Interviewer: The target is large ribosomal subunit protein uL18 from Ignavibacteria.

Its sequence is: MIKREKNVRLRSKIKIRKKISGVSNKPRMTVYRSLNNVYAQLIDDLKGNTLASASSLSKELKEELLKSKGKISKSKLVGILLAKKALQKNISEVVFDRNGYRYHGRIKAIADGAREGGLKF

The starting minibinder is: GSIKEVRRMRGYITQSISDAATKVEKAKTKKEAKKIIKKTVKKLRRVLKKKGIDLDYDVRASANNIESLIQ

Modelled complex:
């Protein structure tokens, strides 16, 4: 009884992570923003690691960010970069996690860029 | 934890990390910035442990992402 109860709790924990989580071939795309920047990453919730990341501070975007105007355009570039990195790892599908943010502004721009870059969600 | 609790906790993590990133962007020294990240991670780990929710990998991944602000 006690051993079985322990195993049920462990299995329940794993089940919950599977239902709302990302895996290696369909990772969780999570986004967040600070006052001046936006950040996005792809997480494998089963392994507990990050598969790819991009932000408005990414060196790969330095020249493109200088040419872009406004936080919306810069956020879109971040989404495109994240998608490029994902596709290089043969990841084309993600679970988008807005983390309670409203789907507009910079958060929407990241999602739009990721879709333009080839991610499905 | 339930699915709803995990989602709420992810939102709490995101808000805490967003606030920390803003503070790191304003930090005057690398030491101050590292201290802000350490404090945030410690707080989040304490809350996660109290709630019995295993999201430490999410905290660590997010903290690593904002560490790129420290040059």
């Amino acid at each position: 009884m006690i051993k079985r109860e322990k195993n049920v709790r462990l299995r329940s924990k794993i089940k919950i992570r599977k239902k709302i989580s990302g895996v290696s071939n369909k990772p969780r795309m999570t986004v967040y923003r600070s006052l001046n920047n936006v950040y996005a990453q792809l997480i494998d919730d089963l392994k507990g690691n990050t598969l790819a990341s991009a932000s408005s501070l990414s060196k790969e975007l330095k020249e493109e960010l200088l040419k872009s105007k406004g936080k919306i355009s810069k956020s879109k570039l971040v989404g495109i970069l994240l998608a490029k990195k994902a596709l290089q790892k043969n990841i084309s599908e993600v679970v988008f996690d807005r983390n309670g943010y409203r789907y507009h502004g910079r958060i929407k721009a990241i999602a739009d860029g990721a879709r333009e870059g080839g991610l499905k969600f | 934890g339930s699915i709803k609790e995990v989602r709420r906790m992810r939102g709490y993590i995101t808000q805490s990390i967003s606030d920390a990133a803003t503070k790191v962007e304003k930090a005057k020294t690398k030491k101050e910035a590292k201290k802000i990240i350490k404090k945030t991670v410690k707080k989040l780990r304490r809350v996660l442990k109290k709630k019995g929710i295993d999201l430490d990998y999410d905290v660590r991944a997010s903290a690593n992402n904002i560490e790129s602000l420290i040059q």

Designer: Every structure here, and every verdict on whether binding rises, falls or holds, is computed rather than measured.

Interviewer: Does the design with I to E at binder position 3 lose affinity for the target?

Designer: No, predicted affinity is preserved. In helix 1, I3 rests against the target's I16, K19 and I20. Glutamate finds no lasting partner, and binder T14 loses contact with target Y32, so those contacts seem to contribute little.

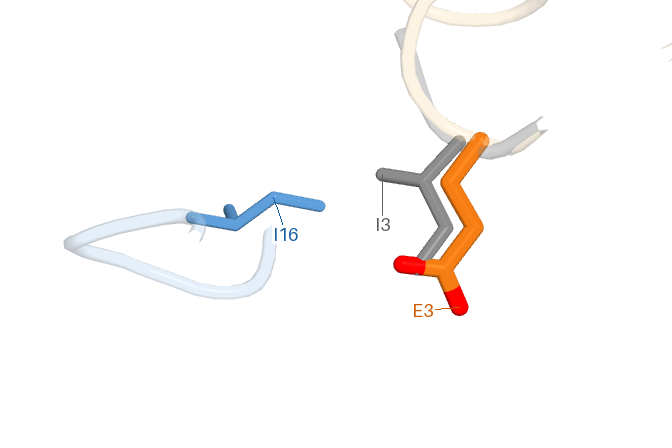
I to E at position 3 near target I16, with the old binder overlaid on the new pose, the old side chain gray, the new orange and target residues blue. These views use one predicted model apiece and draw its polar contacts as dashes; a bond that most other predictions lack is treated as absent in the text.

Interviewer: Sort E to K at position 25: stronger binder, weaker binder, or no change.

Designer: A much weaker binder, as modelled. E25, in helix 1, hydrogen-bonds to the target's S34, N37 and Y39. With lysine, the binder cannot be placed reliably, perhaps because these partners need an acceptor and lysine only donates.

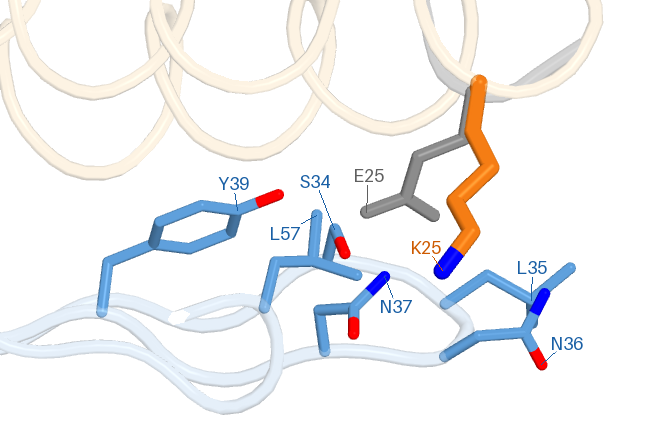
E to K at position 25, overlaid on the earlier pose, with target S34, N37 and Y39.

Interviewer: True or false: with D to T at position 54, the design no longer binds as well as the running best.

Designer: False; it is predicted to bind about as well. This binder loop gives up a salt bridge to target R17 and gains nothing lasting, so the bridge looks dispensable.

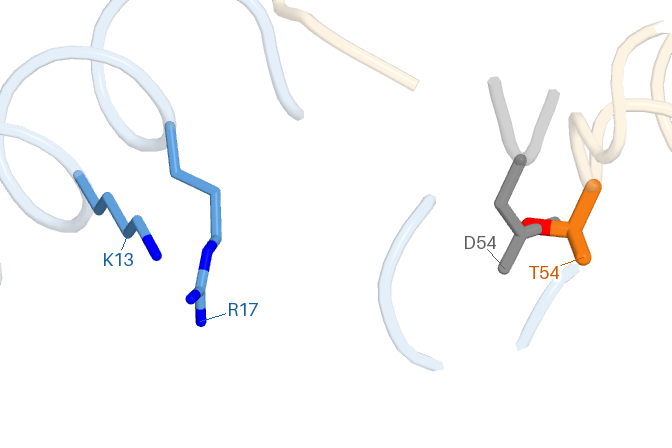
D to T at position 54, with target K13 and R17.

Interviewer: Choose a label for T to F at position 22: beneficial, detrimental, or neutral.

Designer: Neutral, by prediction. Threonine hydrogen-bonds to the backbone of target L35, whereas phenylalanine lies against that residue. Target Y39 gains contact with binder N65, but binder A21 and E25 lose contacts. The exchanges may cancel out.

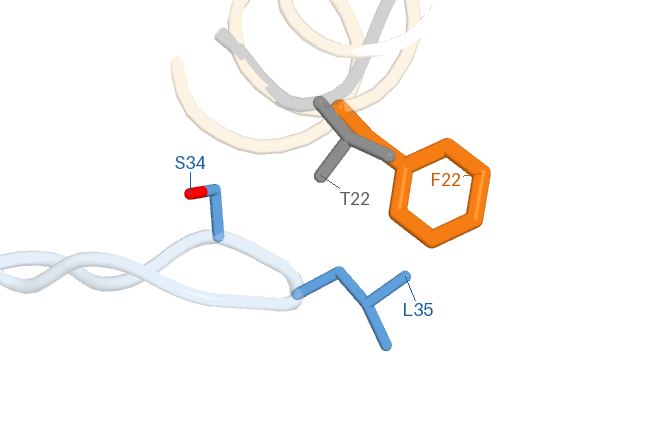
T to F at position 22, with target S34 and L35.

Interviewer: Is R to D at position 10 predicted to improve on the running best?

Designer: No, it is a step backward. From helix 1, R10 hydrogen-bonds to the target's S21 and I20 backbone and forms a salt bridge with its D45, despite lying near its positive R28. Aspartate leaves the pose uncertain; it is probably too short, and D45 may repel it.

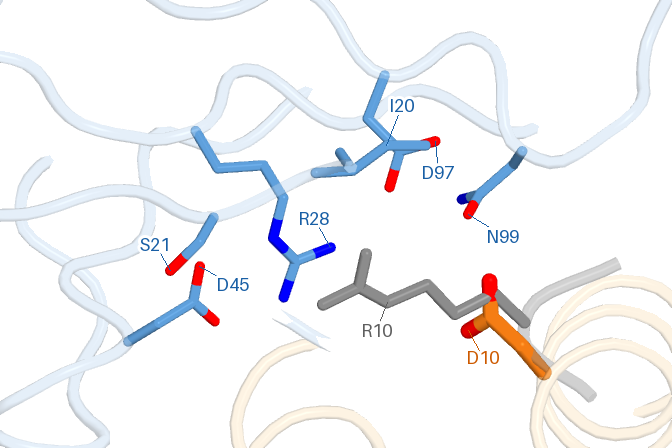
R to D at position 10, with target I20, S21, R28 and D45.

Interviewer: Does binding survive A to P at position 61 intact?

Designer: No, predicted binding weakens sharply, and no dependable pose emerges. A61 only grazes the target's Q41, I43 and T50, so its contacts explain little. More likely, proline, lacking a backbone amide hydrogen, disrupts the binder's helix 3.

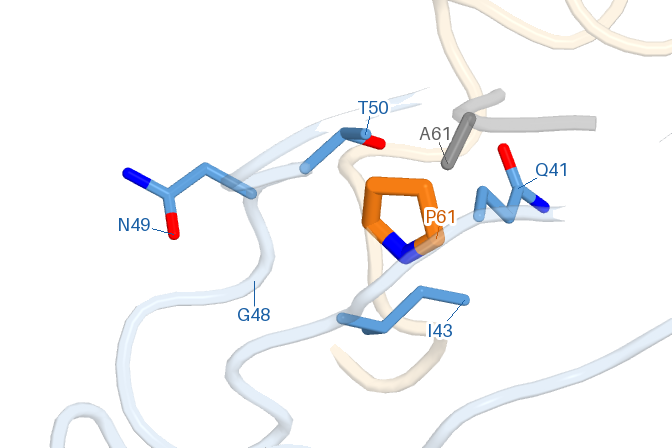
A to P at position 61, overlaid on the earlier pose, with target Q41, I43 and T50.

Interviewer: Does E to H at position 25 cost affinity?

Designer: Yes, the predicted loss is large, and the binder's placement becomes unclear. Histidine can accept a hydrogen bond, but its mostly neutral ring apparently cannot replace a carboxylate among the target's S34, N37 and Y39.

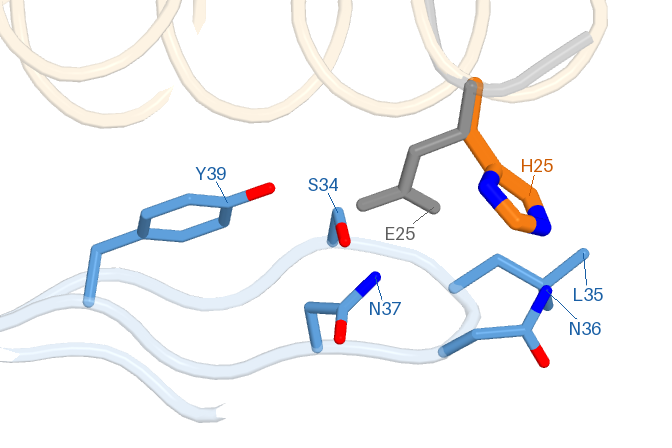
E to H at position 25, overlaid on the earlier pose, with target S34, N37 and Y39.

Interviewer: Where does I to S at position 3 belong: stronger, weaker, or no change?

Designer: No real change in computed binding. Serine merely brushes the target's I16 and I20, again suggesting that isoleucine's hydrophobic contact with that helix is optional.

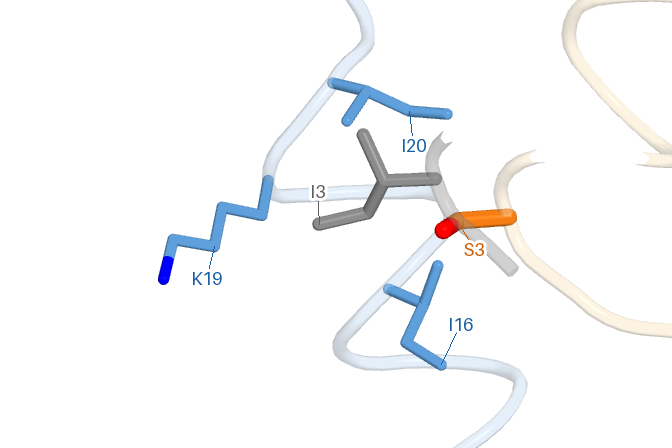
I to S at position 3, with target I16, K19 and I20.

Interviewer: True or false: D to Y at position 58 leaves the design binding less well than the running best.

Designer: False; it is predicted to bind better and becomes the running best. This helix 3 position trades a salt bridge with target R28 for a hydrogen bond to target T30 and packing against T30 and I43. A ring may cover these strands better. Elsewhere, binder R10 gains a salt bridge to target D97, while binder T22 and E25 settle against target L35 and N36.

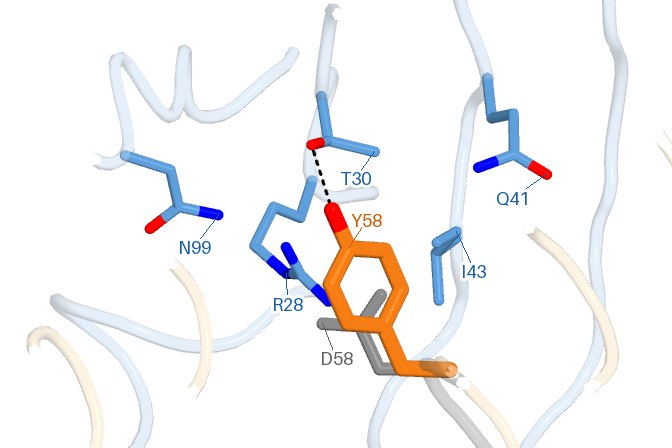
D to Y at position 58, with target R28, T30 and I43.

Interviewer: With Y58 carried forward, is S to D at position 18 beneficial, detrimental, or neutral?

Designer: Strongly detrimental in the prediction, with no trustworthy pose. S18, in helix 1, hydrogen-bonds to the backbone of target R33. Aspartate is larger, charged and unable to donate that kind of bond, any of which could matter.

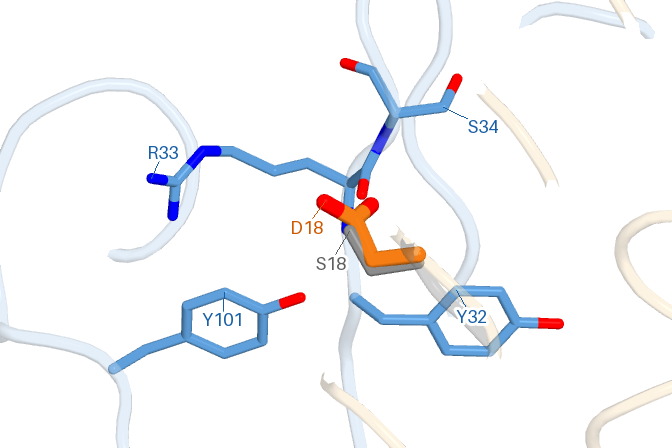
S to D at position 18, overlaid on the earlier pose, with target R33 and Y101.

Interviewer: Is L to A at position 69 expected to be an improvement?

Designer: Yes, an improvement, and it joins Y58 in the running best. In helix 3, leucine touches the target's Y39 and L57. Alanine keeps only L57, and binder Y58 loses contact with target I43. These contacts don't explain the gain.

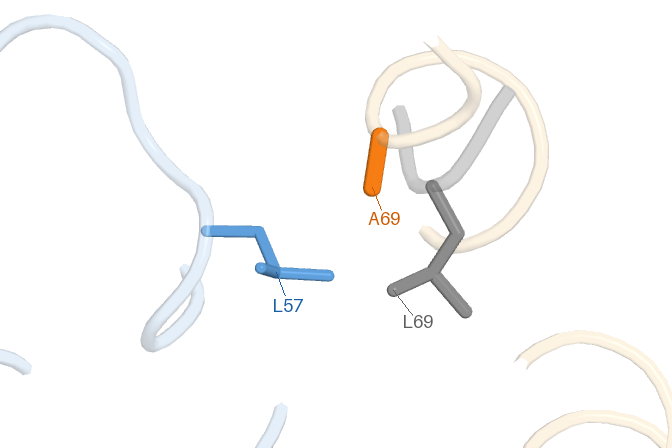
L to A at position 69 near target L57, with the old binder overlaid on the new pose.

Interviewer: Does binding come through S to L at position 18 intact?

Designer: No, modelled binding weakens greatly. Leucine presses against the target's R33 and S34 but forfeits the backbone hydrogen bond. Binder T22 loses its hold on target L35, and binder E25 exchanges a bond to the target's N36 backbone for contacts with N37 and Y39. The added bulk may disturb the fit along this loop.

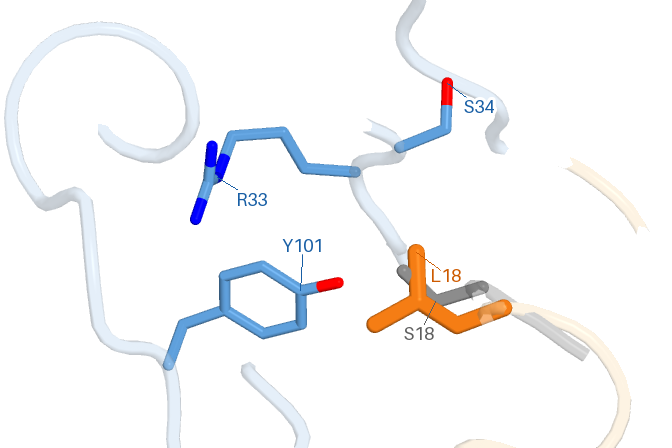
S to L at position 18, with target R33, S34 and Y101.

Interviewer: On this running best, does I to E at position 3 lose affinity?

Designer: No, computed affinity holds about level, and I3 stays. Here isoleucine only skims target K18. Glutamate contacts target R17 and bonds to its backbone, while binder Y58 regains target I43 but loses a hydrogen bond to N99, for no evident net benefit.

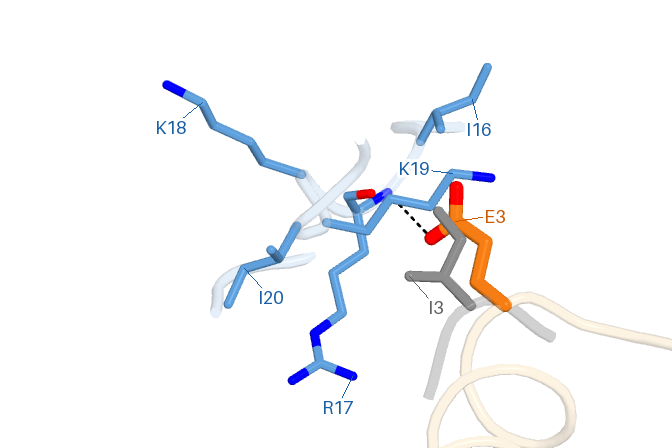
I to E at position 3, with target R17 and K18.

Interviewer: Sort Y to F at position 57: stronger, weaker, or no change.

Designer: A weaker binder, by prediction. Y57, in helix 3, lies against the target's I43, D45 and G48 and hydrogen-bonds to D45. Phenylalanine loses that bond and the I43 contact, and binder N65 loses its bond to target Q41. The hydroxyl probably helps position the helix.

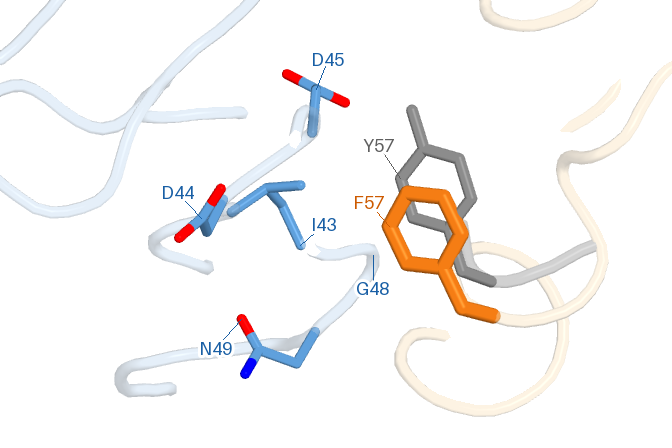
Y to F at position 57, with target I43, D45 and G48.

Interviewer: True or false: with E to T at position 25, binding falls below the running best.

Designer: True, far below in the prediction, with no reliable pose. E25 now hydrogen-bonds to the target's S34, N36 and N37, including the N36 backbone. Threonine is polar, but uncharged and probably too short to span that network.

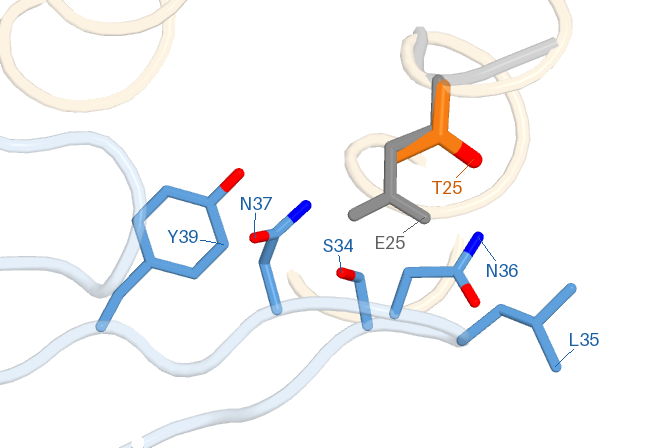
E to T at position 25, overlaid on the earlier pose, with target S34, N36 and N37.

Interviewer: Label I to L at position 66: beneficial, detrimental, or neutral.

Designer: Beneficial, as computed, so the mutation is carried forward. Isoleucine sits against the target's Y32 and Y39. Leucine keeps Y39, and its backbone hydrogen-bonds to Y32. Binder Y58 and A61 gain contact with target I43, while binder S62 stops packing against Y32. Moving the branch away from the backbone may let helix 3 seat better.

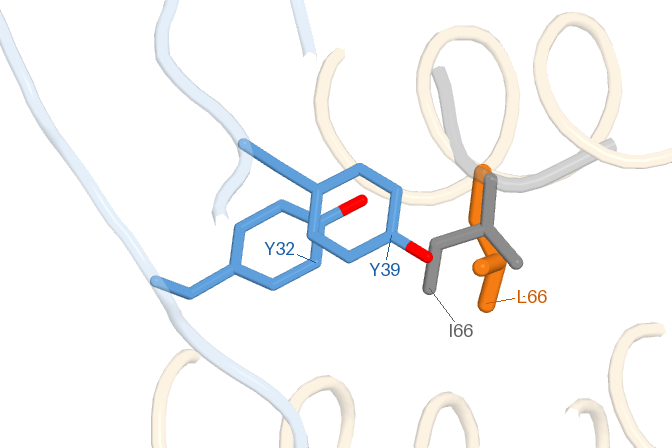
I to L at position 66, with target Y32 and Y39.

Interviewer: With L66 in place, is E to K at position 25 predicted to be an improvement?

Designer: No, a large step backward, and the pose is unresolved. Glutamate here bonds to target S34 and to both side chains and backbones of target N36 and N37. A positive amine presumably cannot satisfy those partners.

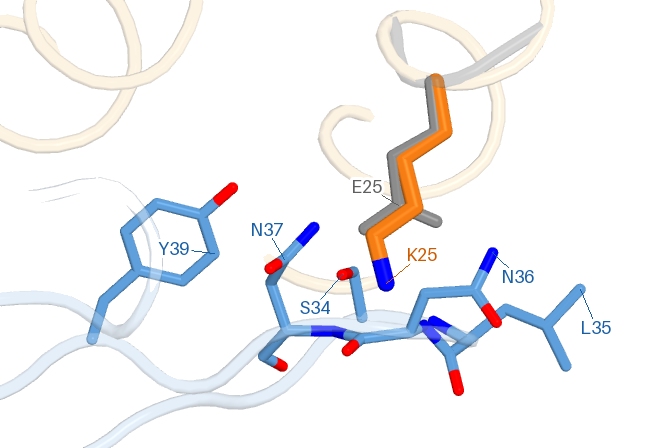
E to K at position 25, overlaid on the earlier pose, with target S34, N36 and N37.

Interviewer: Does binding survive E to T at position 25 on this same running best?

Designer: No, it is expected to weaken severely, with no convincing placement. The change in helix 3 apparently cannot compensate for removing glutamate's bonds to the target loop.

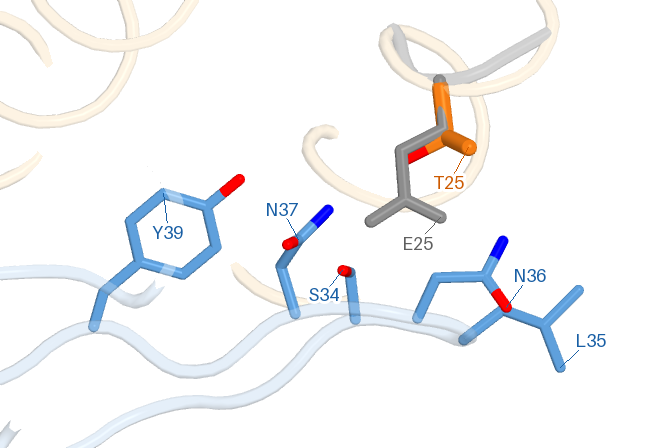
E to T at position 25, overlaid on the earlier pose, with target S34 through N37.

Interviewer: Does the design with A to G at position 21 lose affinity?

Designer: Yes, predicted affinity drops. Alanine's methyl group nestles against the target's S34 and Y39, whereas glycine hardly reaches S34. Glycine may also loosen the binder's helix 1.

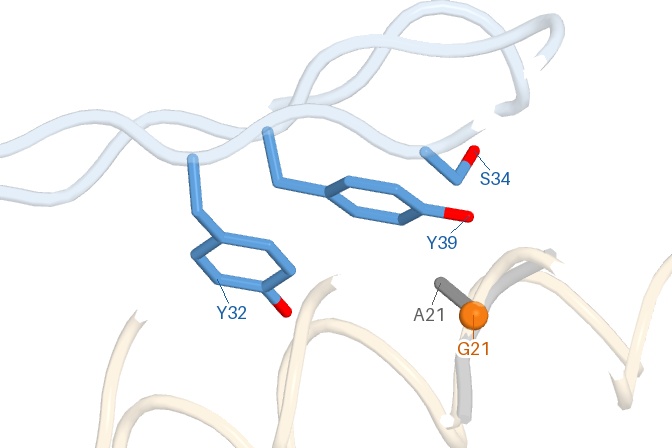
A to G at position 21, with target Y32, S34 and Y39.

Interviewer: Which design is best overall?

Designer: The one combining D to Y at position 58, L to A at position 69 and I to L at position 66. It is predicted to bind far better than the start, with a confidently modelled interface.

Its sequence is: GSIKEVRRMRGYITQSISDAATKVEKAKTKKEAKKIIKKTVKKLRRVLKKKGIDLDYYVRASANNLESAIQ

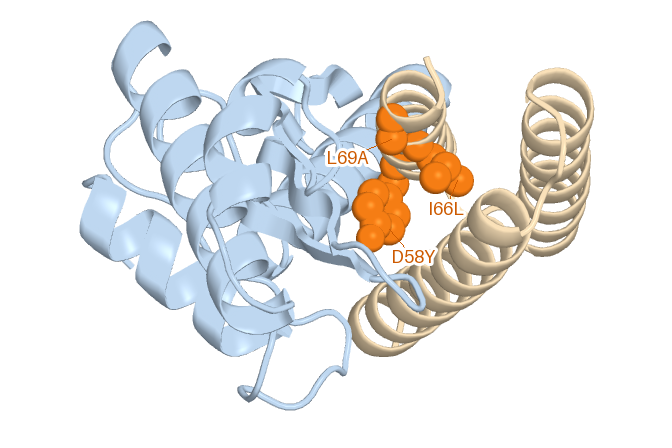
The whole final complex, with the target pale blue, the binder pale orange and side chains that differ from the start as orange spheres.

Interviewer: What does this target want from a binder?

Designer: On helix 1, the predictions favor a close match to the target's R33 to N37 stretch: glutamate at 25 for its hydrogen-bond network, a small serine at 18 and alanine's methyl at 21. They also prefer arginine to aspartate at 10, near the target's D45 and D97.

On helix 3, they favor tyrosine at 57 bonding to target D45, tyrosine at 58 over target T30 and I43, leucine at 66 against target Y39, and a small alanine at 69. Binder positions 3, 22 and 54 tolerate the mutations tried. The predictions argue against lysine, histidine or threonine at 25, aspartate or leucine at 18, removing the hydroxyl at 57, and helix-weakening residues such as glycine at 21 or proline at 61.